# Mutating a minibinder against a Streptomyces NucA/NucB protein

The target is a NucA/NucB deoxyribonuclease domain-containing protein from Streptomyces.

Target sequence: MPGATPSNPVSFPAPVVRCDNALKGYPRSYGCVFPQSKNVIQYSLSGYVKEVAKHIKDAQASGLPGAYGGRTVLQRLYDDRQIRRNRRTSCPDSLPRPAGKSCDEYAFASTYQGGALLGRFSRRMVNETQNTDAGRDLNKFYTVNRILNKDPFQVAIVR

Starting minibinder sequence: RRSSRYVLIFRLPSGKYTREEARRMFEALLELLRREAESTDDEDLRRVLRAAYSVIFAIYRRLFS

The two are predicted to dock like this:
Amino acid sequence: MPGATPSNPVSFPAPVVRCDNALKGYPRSYGCVFPQSKNVIQYSLSGYVKEVAKHIKDAQASGLPGAYGGRTVLQRLYDDRQIRRNRRTSCPDSLPRPAGKSCDEYAFASTYQGGALLGRFSRRMVNETQNTDAGRDLNKFYTVNRILNKDPFQVAIVR
Amino acid sequence: RRSSRYVLIFRLPSGKYTREEARRMFEALLELLRREAESTDDEDLRRVLRAAYSVIFAIYRRLFS
Repeated sequence: MPGATPSNPVSFPAPVVRCDNALKGYPRSYGCVFPQSKNVIQYSLSGYVKEVAKHIKDAQASGLPGAYGGRTVLQRLYDDRQIRRNRRTSCPDSLPRPAGKSCDEYAFASTYQGGALLGRFSRRMVNETQNTDAGRDLNKFYTVNRILNKDPFQVAIVR
Repeated sequence: RRSSRYVLIFRLPSGKYTREEARRMFEALLELLRREAESTDDEDLRRVLRAAYSVIFAIYRRLFS
């Protein structure tokens, strides 16, 4: 059962609102969000990024964080140095890449739960176009929902 | 990430307050936001304050209209 807020005469849900200009230079350069709301990005097992979706599903099943409906979240990481550390750990340049494939990592390098910072990760060589498309969708999800440094989100894998 | 950066966080009233207390706190906050947006020379701050006013006013209307 979803948690209902009591209807006590002095009680109602209190949103926290964050307003910022952190996306200056993009559409919606000024705006507000409810940072306590859980934002969820979806990837489909039957869509145009199905290899990425399958990888994430398997990675979440192995115990990595951020599954929609679970107790853990991913948090967006802004620090480029730490993002590069995550990527180098999960997907080092020394790994051979089969033709038409690229290295996908979970949790995403752009999160505090990425491989270097968390100390655990999953990697899989997936179709390069699907991997690029999934990354573009993640960046759009960050911008559309104003997900800034340390903001939480989860990943849902759907059919 | 260039120019003046503003991040404003508003914890809106609820829980401990009666409905009428919360209404008055919303109204005071909205008036403060309006006044500060009108008085600042900083266009980046003004725009963030006006975005805040707009969202908080929408919440106010939903809760108290």

All structures and effects on binding described here are computed predictions, not measurements.

Round 1. Arg19→Val leaves predicted binding about the same. In the binder's first helix, Arg19 has no lasting contact with the target, whereas valine rests against target Val10. Meanwhile, binder Leu12 loses its packing against target Val17. One small hydrophobic contact seems to be traded for another, and the starting design remains the running best.

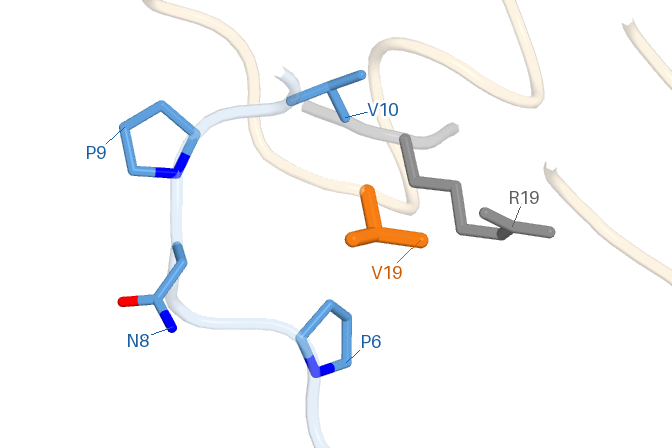
Arg19→Val near target Pro6, Asn8, Pro9 and Val10, with the old side chain in gray, the new one in orange and target residues in blue. The close-ups each come from a single predicted structure, whose polar contacts are dashed; some don't hold up in repeat predictions, and the text doesn't count them.

Round 2. Arg1→His/Val48→Ile is predicted to destabilize the complex. Binder position 1 stays clear of the target with either residue. Val48, in the second helix, sits against target Cys19, Asp20, Asn21 and Tyr30, and isoleucine keeps the first three but loses Tyr30. Binder Ala51 picks up that tyrosine, and binder Arg19 meets target Val10. The extra carbon may fit poorly in a snug site, though the two mutations cannot be judged separately. Neither is kept.

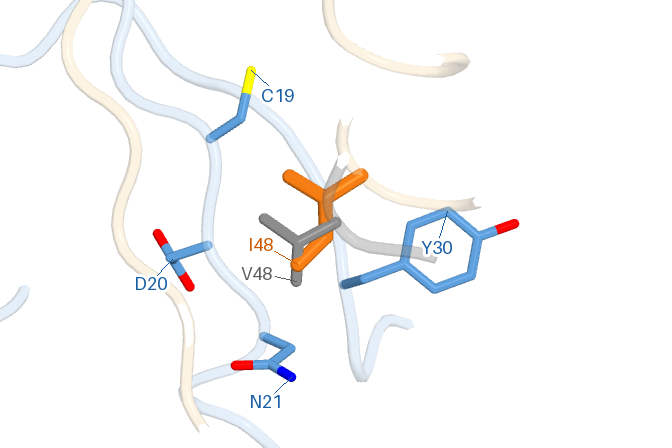
Val48→Ile with target Cys19, Asp20, Asn21 and Tyr30.

Round 3. With Phe10→Leu, computed binding goes down. This residue lies in the binder's strand, which pairs with a target strand. Leucine preserves the backbone hydrogen bond to target Val17 but gives up the ring's packing against target Cys19, and the hydrogen bond from binder Ser3 to target Lys24 also disappears. The smaller side chain probably underfills the space, so Phe10 stays.

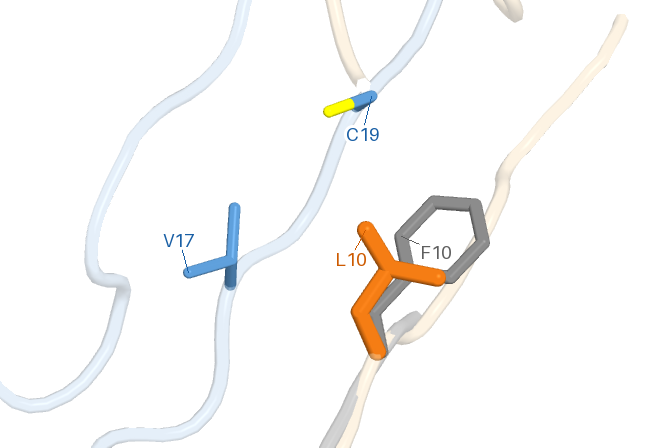
Phe10→Leu beside target Val17 and Cys19.

Round 4. Val7→Ile makes no appreciable difference to predicted affinity. Valine, on the binder's strand, lies against target Arg18. Isoleucine, similarly suited to a strand but one carbon larger, also reaches target Asp20, while binder Leu12 slips off target Val17. The position evidently has room for more bulk, but the running best is unchanged.

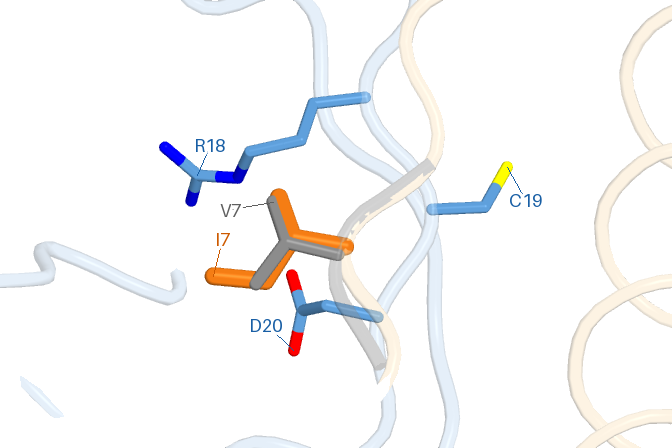
Val7→Ile alongside target Arg18, Cys19 and Asp20.

Round 5. Ile9→Leu gives a poorer predicted binder. Both isomers pack against target Arg18 from the binder's strand, and the only contact lost is the distant hydrogen bond between binder Ser3 and target Lys24. The local contacts do not explain the result, and the mutation is dropped.

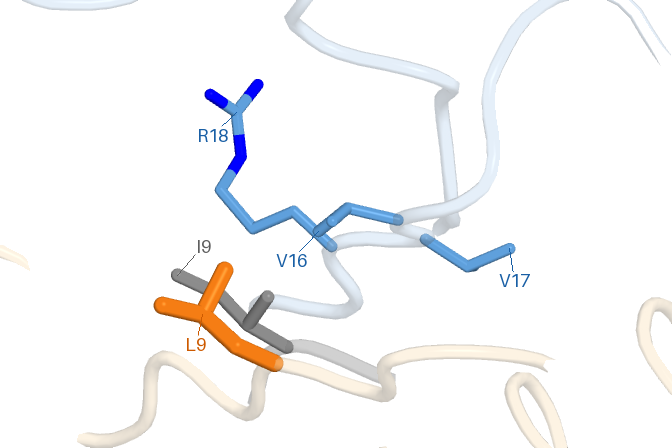
Ile9→Leu across from target Val16, Val17 and Arg18.

Round 6. Thr18→Val brings a predicted loss. Threonine, in the loop just before the binder's first helix, only grazes target Val10, and valine is just as loosely placed near target Pro6 and Ser7. Such faint contacts say little. A threonine hydroxyl can cap the start of a helix, so the cost may lie within the binder's own fold. Thr18 is retained.

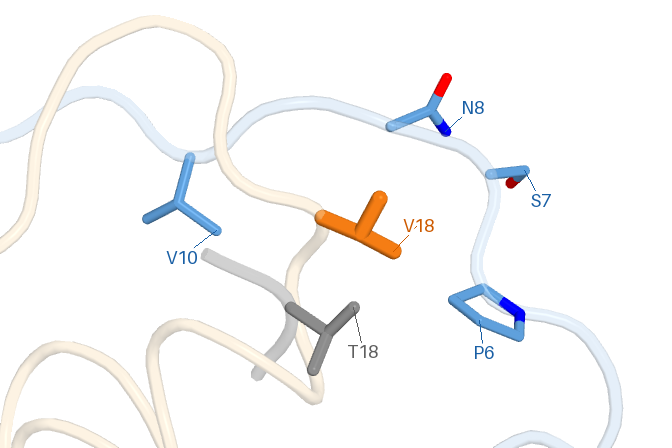
Thr18→Val near target Pro6, Ser7, Asn8 and Val10.

Round 7. Ile9→Tyr is predicted to stabilize the complex. Tyrosine maintains the contact with target Arg18 and extends to target Pro35, which neither isoleucine nor leucine reaches. Aromatic rings lie well against both arginine side chains and proline rings, so spanning the two plausibly accounts for the gain. The Tyr9 design becomes the running best.

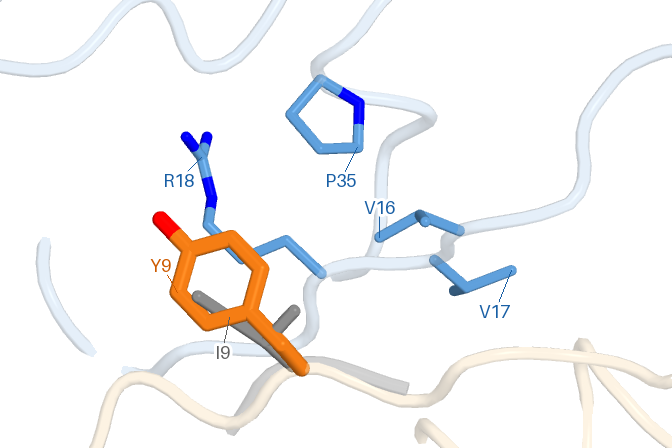
Ile9→Tyr with target Val16, Val17, Arg18 and Pro35.

Round 8. After Arg47→Gly, computed binding holds roughly level. Arginine, in the binder's second helix, leans on target Tyr30, which glycine hardly touches. The hydrogen bond from binder Ser3 to target Lys24 is lost as well. Neither contact appears essential here, but with no gain the running best keeps Arg47.

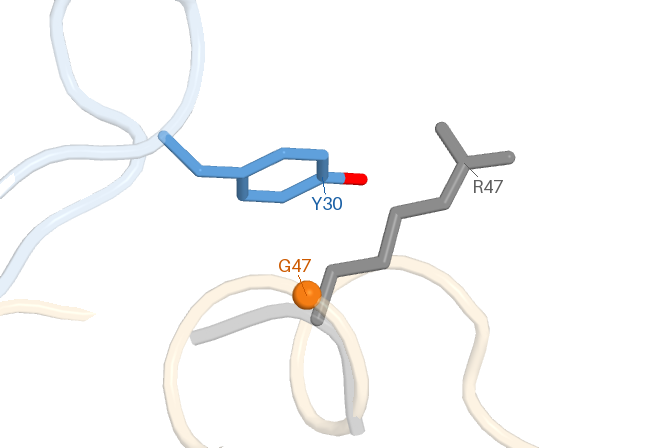
Arg47→Gly next to target Tyr30.

Round 9. Tyr6→Asn/Leu8→Tyr makes predicted affinity fall sharply. Both binder positions keep their backbone pairing, 6 with target Asn21 and 8 with target Cys19. However, a second hydrogen bond from position 6 to Asn21 gives way to simple packing, and binder Ser3 and Ser4 lose their bonds to target Lys24 and Asn21. The binder's N-terminal segment seems to loosen, perhaps from losing the ring at 6 or from crowding at 8. Both mutations are discarded.

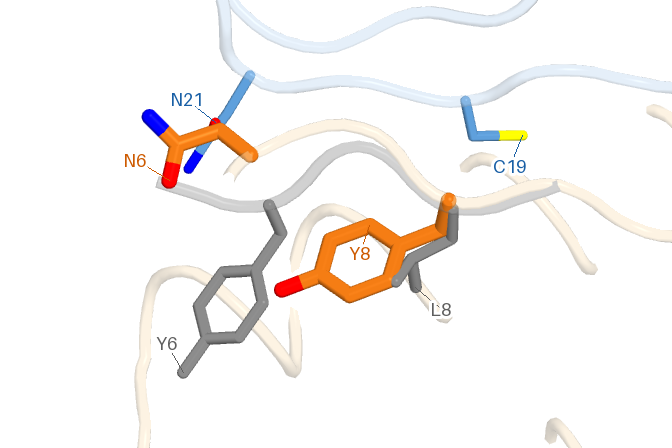
Tyr6→Asn/Leu8→Tyr opposite target Cys19 and Asn21.

Round 10. Arg5→Met is neutral for predicted binding. From the loop leading into the binder's strand, either side chain packs against target Ala22. That suggests the contact relies on a stretch of nonpolar atoms, which both provide, more than on arginine's charge. The running best stays as it is.

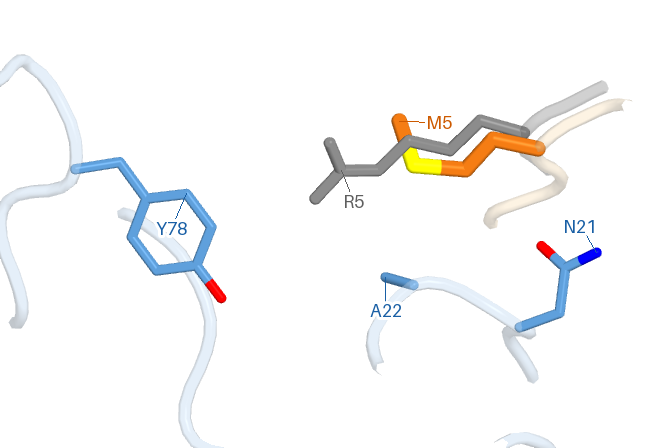
Arg5→Met near target Asn21, Ala22 and Tyr78.

Round 11. Val7→Tyr/Asp44→Trp produces a large predicted loss. In the running best, binder Val7 touches target Arg18 and Asp20, while Asp44 in the second helix forms a salt bridge with target Lys24 and a hydrogen bond with target Tyr30. The variant cannot be placed reliably on the target, so its contacts are unknown. Tryptophan removes the charge needed for that salt bridge, and either large ring could clash. The pair is rejected.

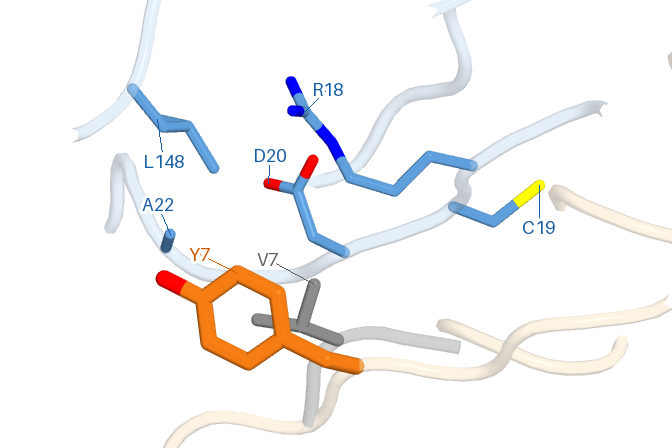
Val7→Tyr near target Arg18, Cys19, Asp20, Ala22 and Leu148, with the variant laid onto the earlier design's pose.

Round 12. Pro13→Ala is predicted to destabilize the complex severely. Proline only brushes target Phe12, yet without it no dependable binding arrangement emerges. Direct contact can hardly explain this. Proline restricts the backbone and may shape the binder loop in which neighboring Leu12 hydrogen-bonds to target Pro15. Pro13 stays.

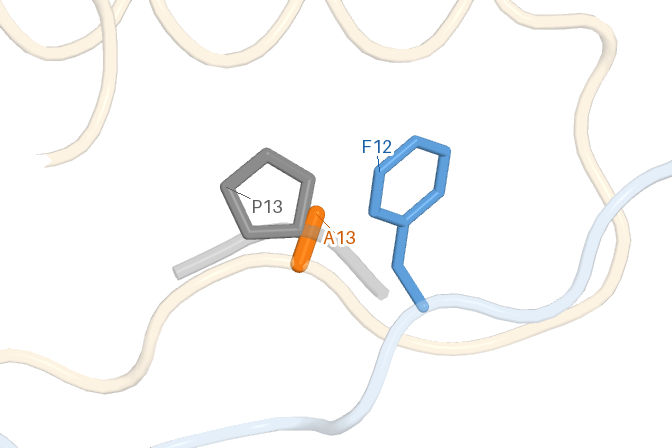
Pro13→Ala beside target Phe12.

Round 13. Val7→Ile/Arg47→Gly yields a better predicted binder. Isoleucine adds target Ala22 to valine's contacts with Arg18 and Asp20. Glycine largely lets go of target Tyr30, and binder Asp44 loses its hydrogen bond to that residue, but binder Ala51 now packs against it. Each mutation was neutral alone, although Ile7 was tested before Tyr9 was present. The gain may come from the pair working together, or from Ile7 fitting better alongside Tyr9. Both join the running best.

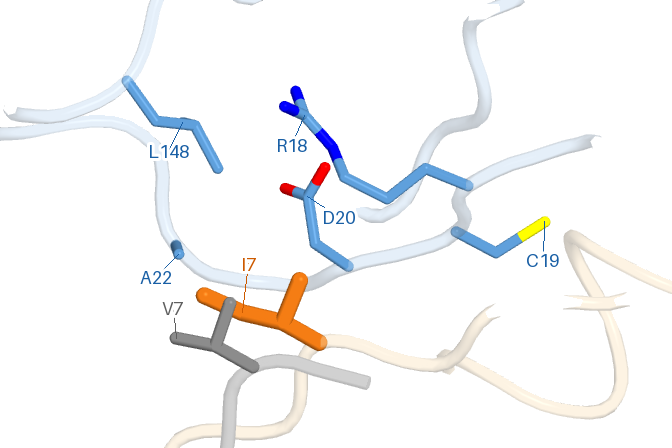
Val7→Ile among target Arg18, Cys19, Asp20, Ala22 and Leu148.

Round 14. With Phe10→Lys/Gly47→Ala, computed binding drops steeply. The variant has no trustworthy position on the target. Binder Phe10 had paired with target Val17 and covered target Cys19, while Gly47 made only glancing contact with target Tyr30. A charge in the nonpolar site at 10 is the likelier cause, since even leucine was unfavorable there, but alanine's share is untested. Neither is carried forward.

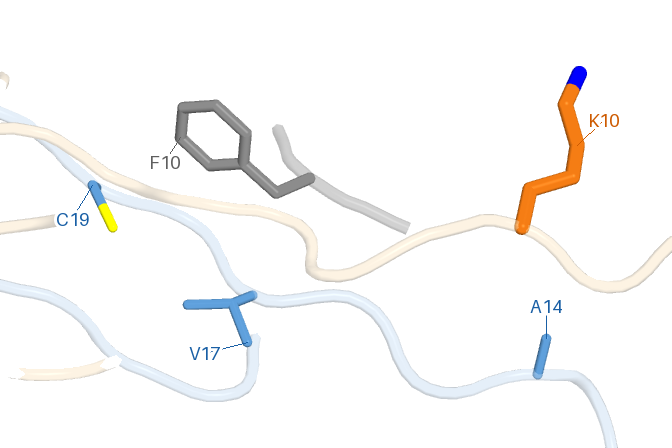
Phe10→Lys near target Ala14, Val17 and Cys19, with the variant laid onto the earlier design's pose.

Round 15. Arg5→Ala/Arg11→Leu gives a much poorer predicted binder. The binder shifts on the target: position 5 leaves target Ala22 and ends up skimming target Phe12 and Ala14. At the end of the binder's strand, Arg11 had lightly touched target Pro15 and Val16, whereas leucine holds no contact. Alanine may be too short to do what arginine and methionine do at 5, but either mutation could drive the shift. Both are dropped.

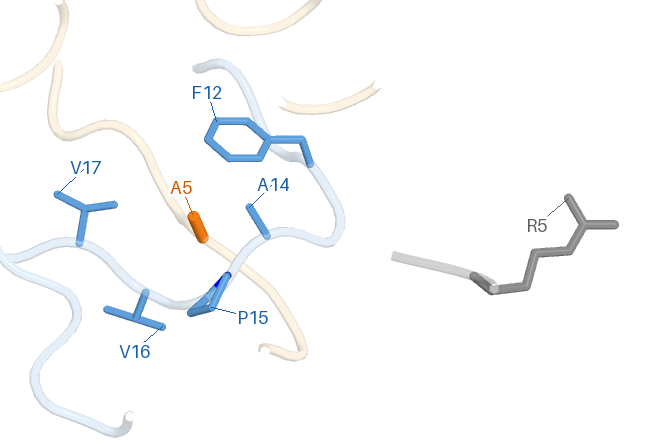
Arg5→Ala near target Phe12, Ala14, Pro15, Val16 and Val17, with the old binder laid onto the new pose.

Round 16. Tyr6→His/Thr18→Ile causes a large fall in predicted affinity. Histidine keeps both of the binder's hydrogen bonds from position 6 to target Asn21, and neither residue at 18 engages the target. Binder Asp44 even regains its bond to target Tyr30, so the contacts offer no explanation. Both positions also changed in earlier predicted losses, and these side chains may support the binder's own structure. The running best is unchanged.

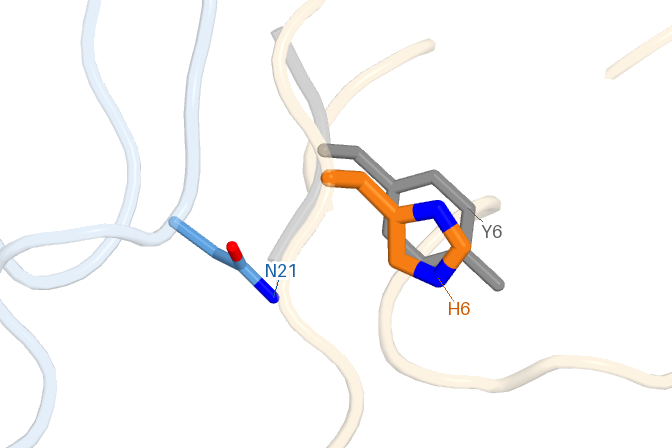
Tyr6→His next to target Asn21.

Round 17. Arg11→Pro is a predicted gain. Like arginine, proline makes only light contact with target Pro15 and Val16, but a salt bridge appears elsewhere, between binder Glu43 and target Arg28. Proline may fix the end of the binder's strand in a shape suited to pairing, slightly adjusting how the rest of the binder sits. Pro11 enters the running best.

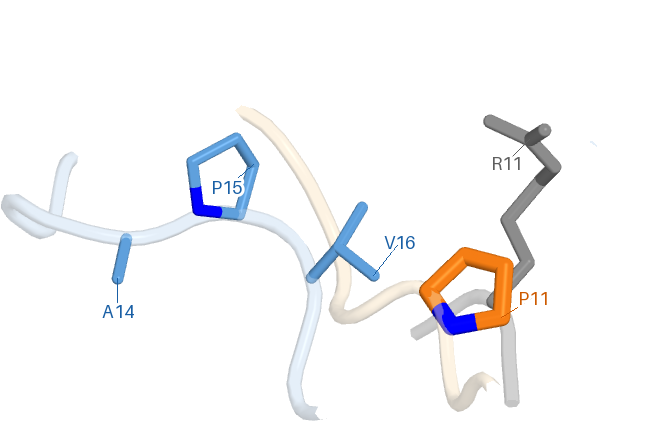
Arg11→Pro beside target Ala14, Pro15 and Val16.

Round 18. Lys16→Arg leaves computed binding essentially unchanged. This binder loop position has no persistent target contact with either residue, and the swap preserves a long, positively charged side chain. Lys16 is kept.

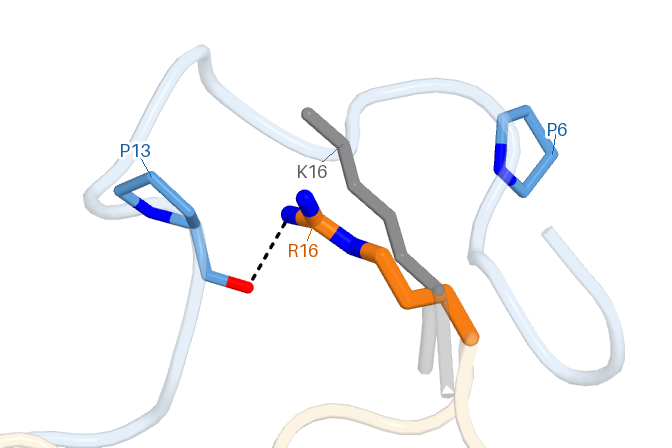
Lys16→Arg near target Pro6 and Pro13.

The best design overall is the one from round 17. It carries Val7→Ile/Ile9→Tyr/Arg11→Pro/Arg47→Gly and is a far better predicted binder than the start, with a confidently modelled interface.

Final minibinder sequence: RRSSRYILYFPLPSGKYTREEARRMFEALLELLRREAESTDDEDLRGVLRAAYSVIFAIYRRLFS

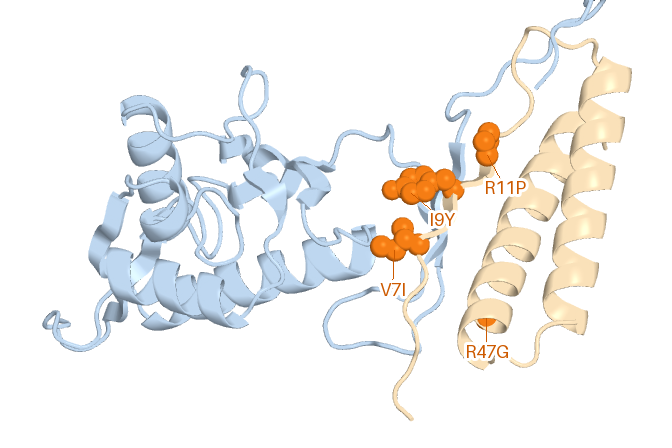
The whole final complex, with the target in pale blue, the binder in pale orange and the side chains that differ from the start as orange spheres.

For this target, the predictions favor a binder that extends its sheet, with the backbone of binder residues 6, 8, 10 and 12 hydrogen-bonded to target Asn21, Cys19, Val17 and Pro15. Along that strand they favor a medium-sized branched side chain at 7, where isoleucine ends up against target Arg18, Asp20, Ala22 and Leu148. They favor aromatic rings at 9, where tyrosine spans target Val16, Arg18 and Pro35, and at 10, where phenylalanine covers target Cys19. Prolines at 11 and 13 appear to help through backbone shape, and a long side chain at 5 serves to reach target Ala22.

The binder's second helix supplies compact nonpolar side chains: Val48 and Ala52 against target Cys19, Ala51 against Tyr30, Val55 against Cys32 and Ile59 against Phe34. Binder Glu43 adds a salt bridge to target Arg28, and position 47 needs no side chain.

The predictions argue against leucine at binder position 9 or 10, valine at 18 and alanine at 13. Combined mutations give less certain warnings against a charge at 10, large rings at 7, 8 or 44, extra bulk at 48, replacing Tyr6, and alanine at 5 with leucine at 11. Residues that hardly touch the target are not automatically free to change, since some appear to hold the contacting ones in place.